# Mutating a nanobody against a Pseudomonas DUF2591 protein

The target was a DUF2591 domain-containing protein from an unclassified Pseudomonas.

Target sequence, possibly one domain of the protein: MKTVRTAELIGAALDWAVGIAVGEHITRIVGDHPHVLINGQIAGRYLPSTDWSQGGPLIEKCMVRTQYAADTEKRADAGCLAQVWRPYAMAHGDTLLIAACRAIVAANLGDEVQIPAELLP

Starting nanobody, numbered sequentially along the chain: QVQLQESGGGLVQAGGSLRVSCAASGRPLSSMVSAWFRQAPGKEREFLAAMPFVQITFYGDSVRGRFTISRDYAKNSVDLQLDGLRPEDTAVYYCAAIRPRSGGKVLEEQYYWGQGTQVTVSS

Computed backbone of the complex, before any changes:
Amino acid sequence: MKTVRTAELIGAALDWAVGIAVGEHITRIVGDHPHVLINGQIAGRYLPSTDWSQGGPLIEKCMVRTQYAADTEKRADAGCLAQVWRPYAMAHGDTLLIAACRAIVAANLGDEVQIPAELLP
Amino acid sequence: QVQLQESGGGLVQAGGSLRVSCAASGRPLSSMVSAWFRQAPGKEREFLAAMPFVQITFYGDSVRGRFTISRDYAKNSVDLQLDGLRPEDTAVYYCAAIRPRSGGKVLEEQYYWGQGTQVTVSS
């Protein structure tokens, strides 16, 4: 396990952290990415940060506000902003899904998270 | 304790549709992962669809685009809509509910299975 800043999570590490944050108990690391396993069978890759069909339900469930960061650009390199409440968290990302997933992780796990080393480059 | 009862199976013509349903008692489905499997004689049990705890859906490759999993929380049921049915879809369809385990690897998942409902697709 390695400590990673939530704001820097991307790809498989971000997807894994989302699963932990929302209590998704059927994910397992297979190779270099989290997968959903059911009865010993791979049901699919867990891709909330890149697959809208997986991330969209999370945005709705967690009541995430998302927007493009157009008016007061204070970020270095991210074009999307996401916010959640109870507790409040805010995050940036290159896409709406990345920003939303980071905000969900920050709200539930904080600004630093423990990530299995096999999910990091 | 969780008890699962499937219904809605039957005989249908190829290209047709059928809806199988799984009623749960003992625990709310909102607290469990829901899944559907099928098994034809002489074959291994095949994963069809799942709705994990957060309402994300997963489908097996053989049924993606044809089958749709859904939950009805008022009825405490999970349904599988079977569209574009083919003779090779003939099988006993099983509902499963899985109790959550903590994120560690030391706890076993608790599976609950229904008795199954027969779906037969004629050519």

All structures and binding effects here were computed, and none was tested at the bench.

1. The first mutation evaluated was L107D, and the mutant was predicted to bind about as tightly as the starting design. Neither leucine nor aspartate at this CDR3 position kept a steady contact with the target, which probably explains why a new charge mattered so little. The starting design remained the current lead.

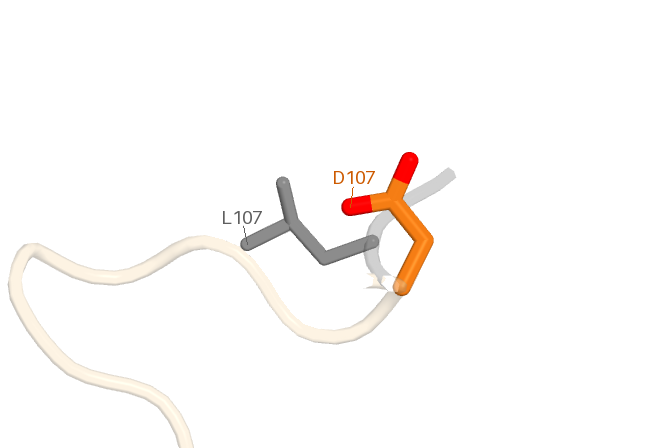
L107D is shown with the old side chain gray and the new one orange; target residues, blue in the close-ups, are too distant to appear here. Only one of the repeated predictions is pictured each time, with dashes for its possible hydrogen bonds; the text follows the consensus of the predictions, so the two can differ.

2. We checked A50R in silico, and it looked like a downgrade. Ala50, in CDR2, had just grazed the target's Ile38, and with arginine the nanobody could not be placed reliably. A long, charged side chain may fit poorly beside that hydrophobic residue. Alanine stayed.

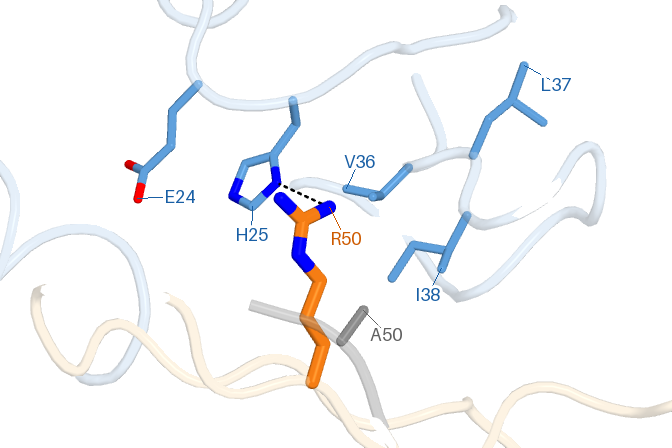
A50R is shown with target residues Glu24, His25, Val36, Leu37 and Ile38.

3. Next came Y111G, a mutant modelled as associating less readily than the current lead. Tyr111 in CDR3 had rested against the target's Asn39 and hydrogen-bonded to its backbone. Glycine has no side chain to do either job and also loosens a loop, which may be why no dependable binding arrangement emerged.

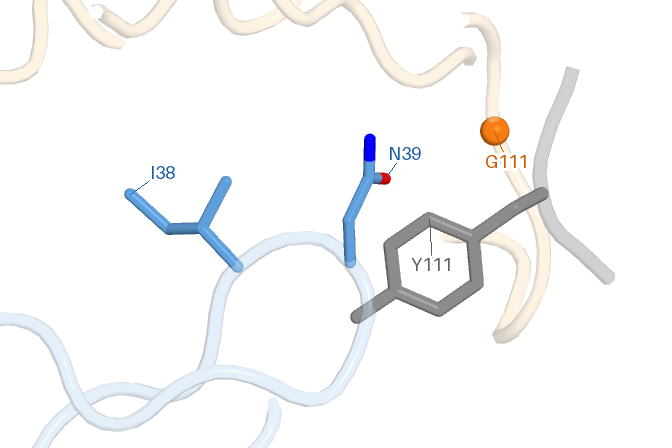
Y111G appears beside target residues Ile38 and Asn39.

4. The P52L/E109N mutant probably bound far more strongly, according to the prediction, and became the current lead. In CDR2, Pro52 had touched only the target's Ile26, whereas leucine also reached Glu24, Val36 and Tyr46, a largely hydrophobic patch. The binder's neighbouring Phe53 and Val54 gained backbone hydrogen bonds to Glu24, and Phe53 also settled against it. In CDR3, Glu109's salt bridge with target Arg28 gave way to a hydrogen bond from Asn109 to the backbone of target His25. Better filling of the patch is a plausible explanation, but neither mutation was tested alone.

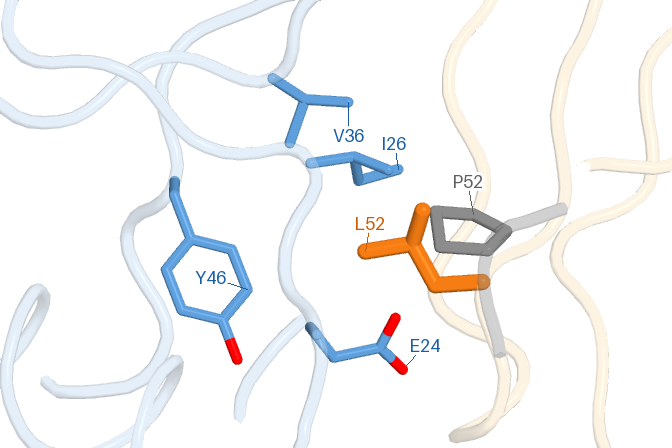
P52L is shown among target residues Glu24, Ile26, Val36 and Tyr46.

5. With F53Y/V106I, the model suggested, the nanobody might well bind just as before. Phe53 had lain against the target's Gly23 and Glu24, with a backbone hydrogen bond to the latter. Tyrosine stayed against Gly23 and instead bonded to the backbones of target Val22 and Gly23, perhaps an even trade. In CDR3, Val106 had only brushed the target, and isoleucine made no lasting contact. Neither mutation was kept.

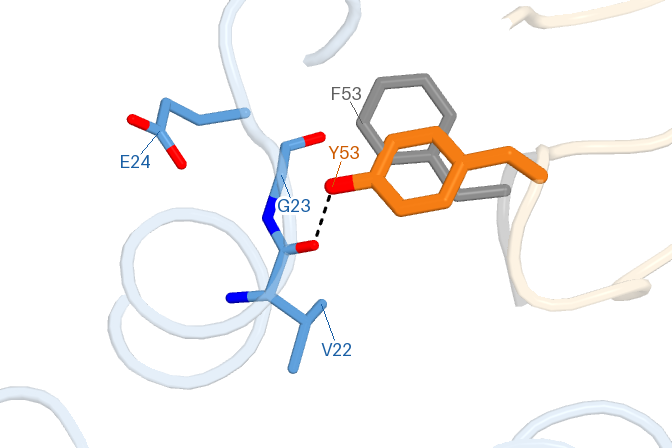
F53Y is shown with target residues Val22, Gly23 and Glu24.

6. Given F58T, the model expected greatly diminished binding. The ring of Phe58 in CDR2 had spanned the target's Val36, Ala43, Gly44 and Gln54, while threonine offered only a hydrogen bond to the Ala43 backbone. The binder's Ile56 gained contact with target Tyr46, but both it and Val54 left target Pro57, and Asn109 lost its hydrogen bond. A small polar group apparently could not replace a broad aromatic face.

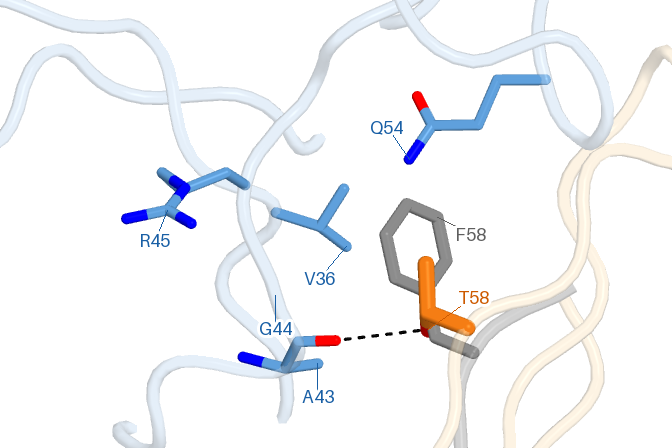
F58T appears with target residues Val36, Ala43, Gly44, Arg45 and Gln54.

7. It was L52H that we evaluated next, and the result was a much looser predicted binder than the current lead. Histidine touched and hydrogen-bonded to the target's Glu24 but gave up leucine's contacts with Ile26, Val36 and Tyr46. The backbone bonds from the binder's Phe53 and Val54 to Glu24 also disappeared. This suggested that hydrophobic contact at position 52 was worth more than a new polar bond.

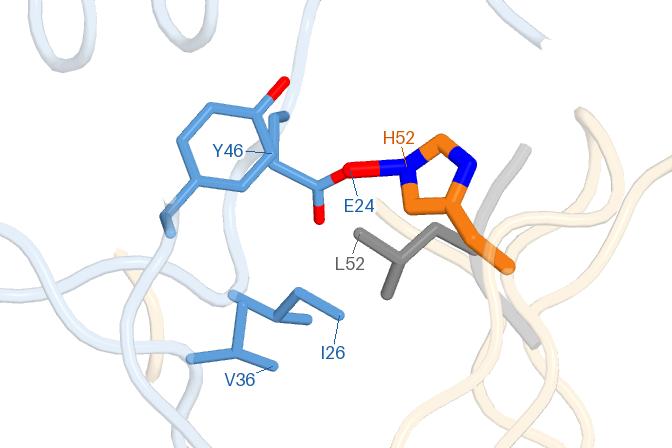
L52H is shown among target residues Glu24, Ile26, Val36 and Tyr46.

8. Checked computationally, L107W looked like a wash. The binder's Leu107 now skimmed target Arg28, and tryptophan found no stable partner despite its size. Contact between the binder's Val54 and target Pro57 was lost without evident cost. As with aspartate, position 107 seemed too peripheral to matter, and leucine stayed.

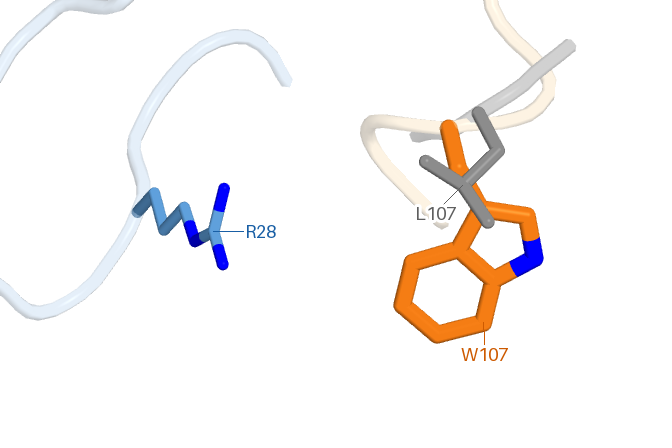
L107W appears beside target residue Arg28.

9. The L52H/P100L mutant was modelled as associating far less readily than the current lead. His52 again held only the target's Glu24. In CDR3, Pro100 had lightly touched target Gly23 and His25; leucine reached Ile26, and the binder's Arg101 engaged His25. Meanwhile, the binder's Val33 lost Ile26 and Phe53 lost Glu24. Since L52H alone had been so damaging, it could account for the result without any harm from Leu100.

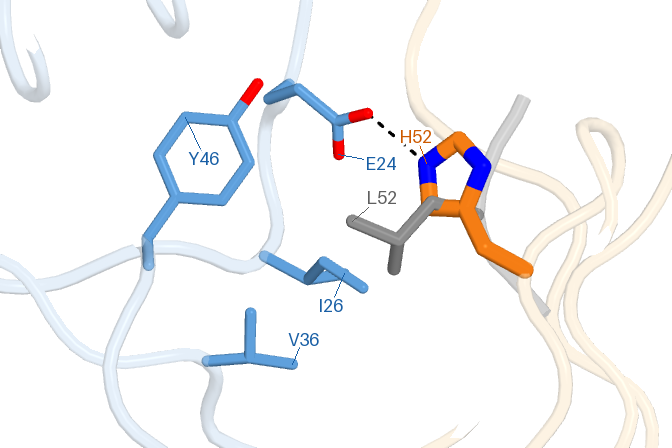
L52H from this double mutant is shown with target residues Glu24, Ile26, Val36 and Tyr46.

10. The V54T mutant was computed as likely to bind more strongly, and became the current lead. Val54 in CDR2 had contacted the target's Val22, Pro57, Leu58 and Lys61, and bonded to Glu24 through its own backbone. Threonine kept Val22 and Leu58 while both touching and hydrogen-bonding to Glu24, although the binder's Phe53 lost its backbone bond there. Threonine has roughly valine's shape with a hydroxyl replacing a methyl, which probably suits a site where hydrophobic residues adjoin a carboxylate.

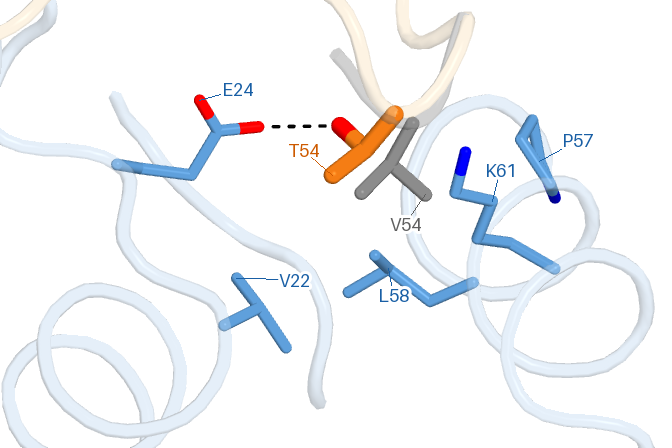
V54T is shown with target residues Val22, Glu24, Pro57, Leu58 and Lys61.

11. With F53L, the nanobody might well hold the target much as before, by the model's estimate. Phe53 had leaned on target Gly23, whereas leucine made only glancing contact with Gly23, Glu24 and Lys61. The ring seemed dispensable here, but with nothing gained, phenylalanine stayed.

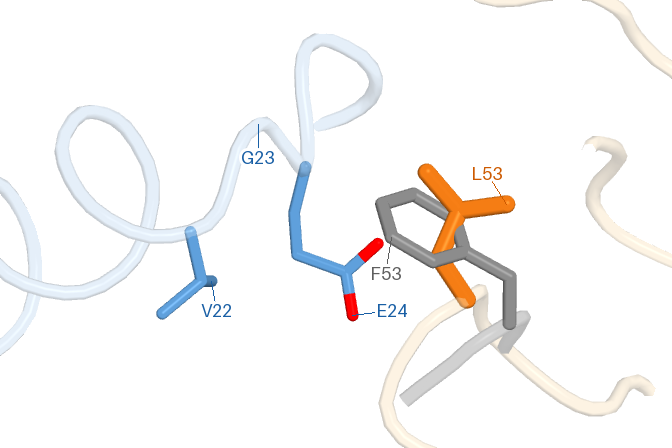
F53L appears with target residues Val22, Gly23 and Glu24.

12. Given L52I/V106I, the expectation was diminished binding. Ile52 met the same target residues that leucine did in the current lead: Glu24, Ile26 and Val36. The binder's Val106, which by now sat against target Ile26 and Leu37, exchanged Leu37 for Arg28 on becoming isoleucine. Branching nearer the backbone may have spoiled the fit at position 52, but the contacts did not clearly explain the loss or assign it to either mutation.

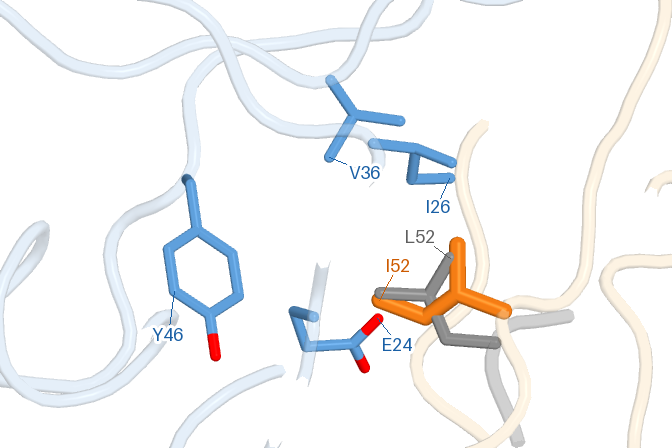
L52I is shown among target residues Glu24, Ile26, Val36 and Tyr46.

13. When L52H/S102Y was evaluated, the predicted result was a far looser binder than the current lead. Leu52 had contacted the target's Glu24, Ile26 and Val36, while Ser102 in CDR3 had merely grazed target His25. The mutant gave no trustworthy complex to inspect. Histidine was the likelier cause given its earlier results, although the bulky tyrosine could have contributed.

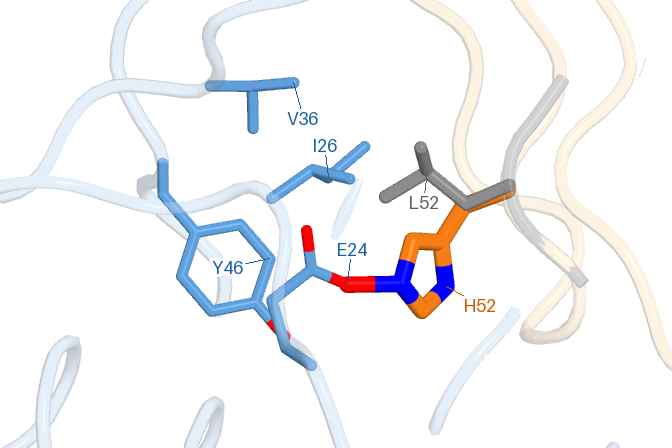
L52H from this pair appears with target residues Glu24, Ile26, Val36 and Tyr46.

14. We checked S102I/G103A in silico and saw little change. Both original CDR3 residues had only brushed the target's His25, and neither replacement formed a persistent contact. The added hydrophobic surface apparently found nothing to cover, and the pair was not carried forward.

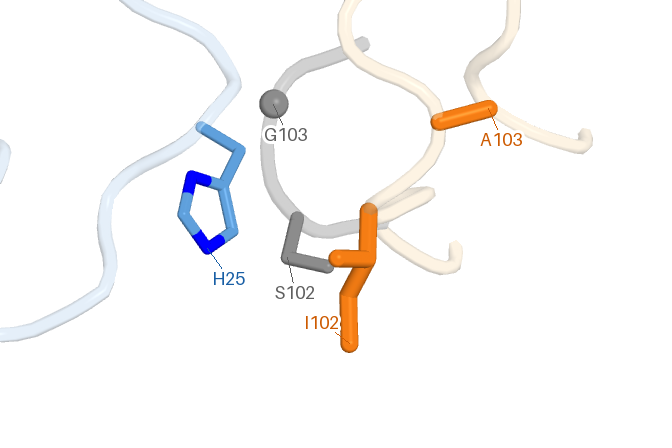
S102I/G103A is shown with target residue His25.

15. The S102G mutant associated, in the model, about as readily as the current lead. Removing the serine side chain cost only a faint contact with target His25, again suggesting that Ser102 contributed little. The current lead was unchanged.

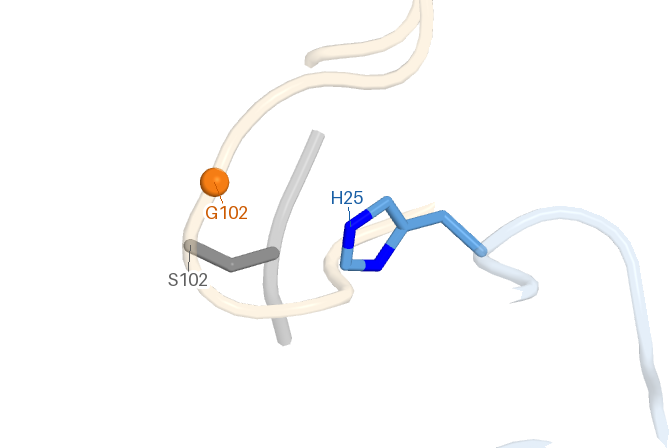
S102G appears beside target residue His25.

16. With P100L/V106D, the prediction was that the nanobody might well bind more avidly, and this mutant became the current lead. Pro100 had rested on the target's His25, whereas leucine lay against Glu24 and Ile26. Asp106 gave up valine's contacts with target Ile26 and Leu37 and made no steady new ones. Leucine may have covered the Ile26 patch better while aspartate faced solvent, but their contributions were not separated.

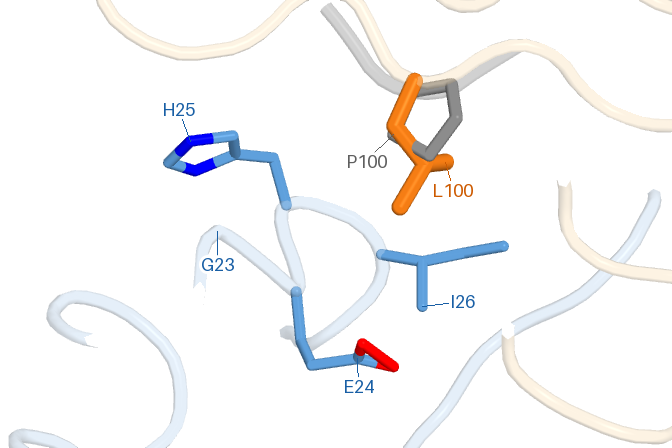
P100L is shown with target residues Gly23, Glu24, His25 and Ile26.

17. With V33Q/Y59L, the nanobody was expected to bind less avidly than the current lead. Position 33 in CDR1 still contacted target Ile26, and position 59 in CDR2 still just reached target Ala43, but the binder's Asn109 lost its bond to the backbone of target His25. Polar glutamine may be a poorer partner for Ile26 than valine, though either mutation could have been responsible.

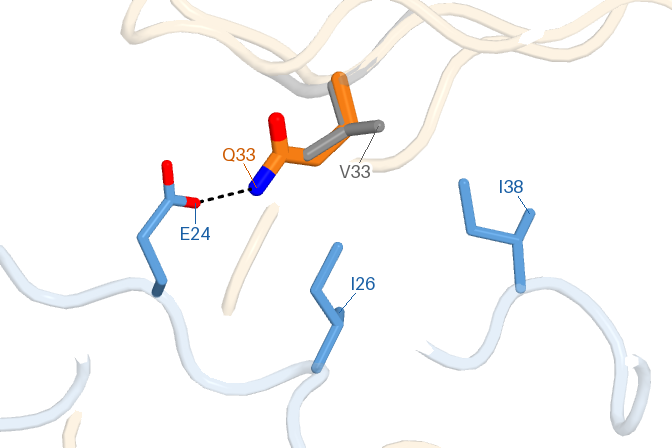
V33Q appears with target residues Glu24, Ile26 and Ile38.

The best design overall came from mutant 16 and carried P52L/V54T/P100L/V106D/E109N. It was predicted to bind far better than the starting nanobody, and its interface was modelled with confidence.

Final sequence: QVQLQESGGGLVQAGGSLRVSCAASGRPLSSMVSAWFRQAPGKEREFLAAMLFTQITFYGDSVRGRFTISRDYAKNSVDLQLDGLRPEDTAVYYCAAIRLRSGGKDLENQYYWGQGTQVTVSS

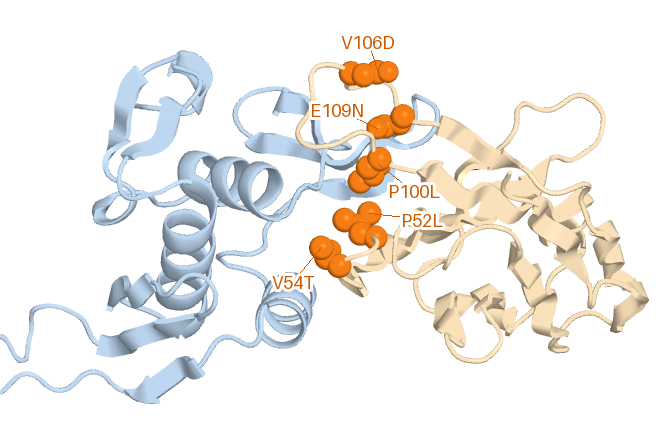
The final complex is shown with the target pale blue, the binder pale orange and the side chains that differ from the start as orange spheres.

So what did this target want from a binder? The predictions favored hydrophobic cover for its Ile26 and Val36, together with a hydrogen bond to its Glu24. In the binder's CDR2, that meant leucine at 52, the small hydroxyl-bearing threonine at 54 and a broad aromatic ring at 58, with Ile56 lying against the target's helix. In CDR3, they favored Tyr111 against target Asn39, along with Leu100, Asp106 and Asn109, each of which was adopted only as half of a pair. The binder's Val33 added cover for Ile26, while framework residues Phe37, Arg45, Phe47 and Trp113 met the target between Ile38 and Ala43.

The predictions argued against histidine at binder position 52, arginine at 50, and shrinking Phe58 or Tyr111, and also against the pairs L52I/V106I and V33Q/Y59L. They offered little reward for varying positions 53, 102, 103 or 107.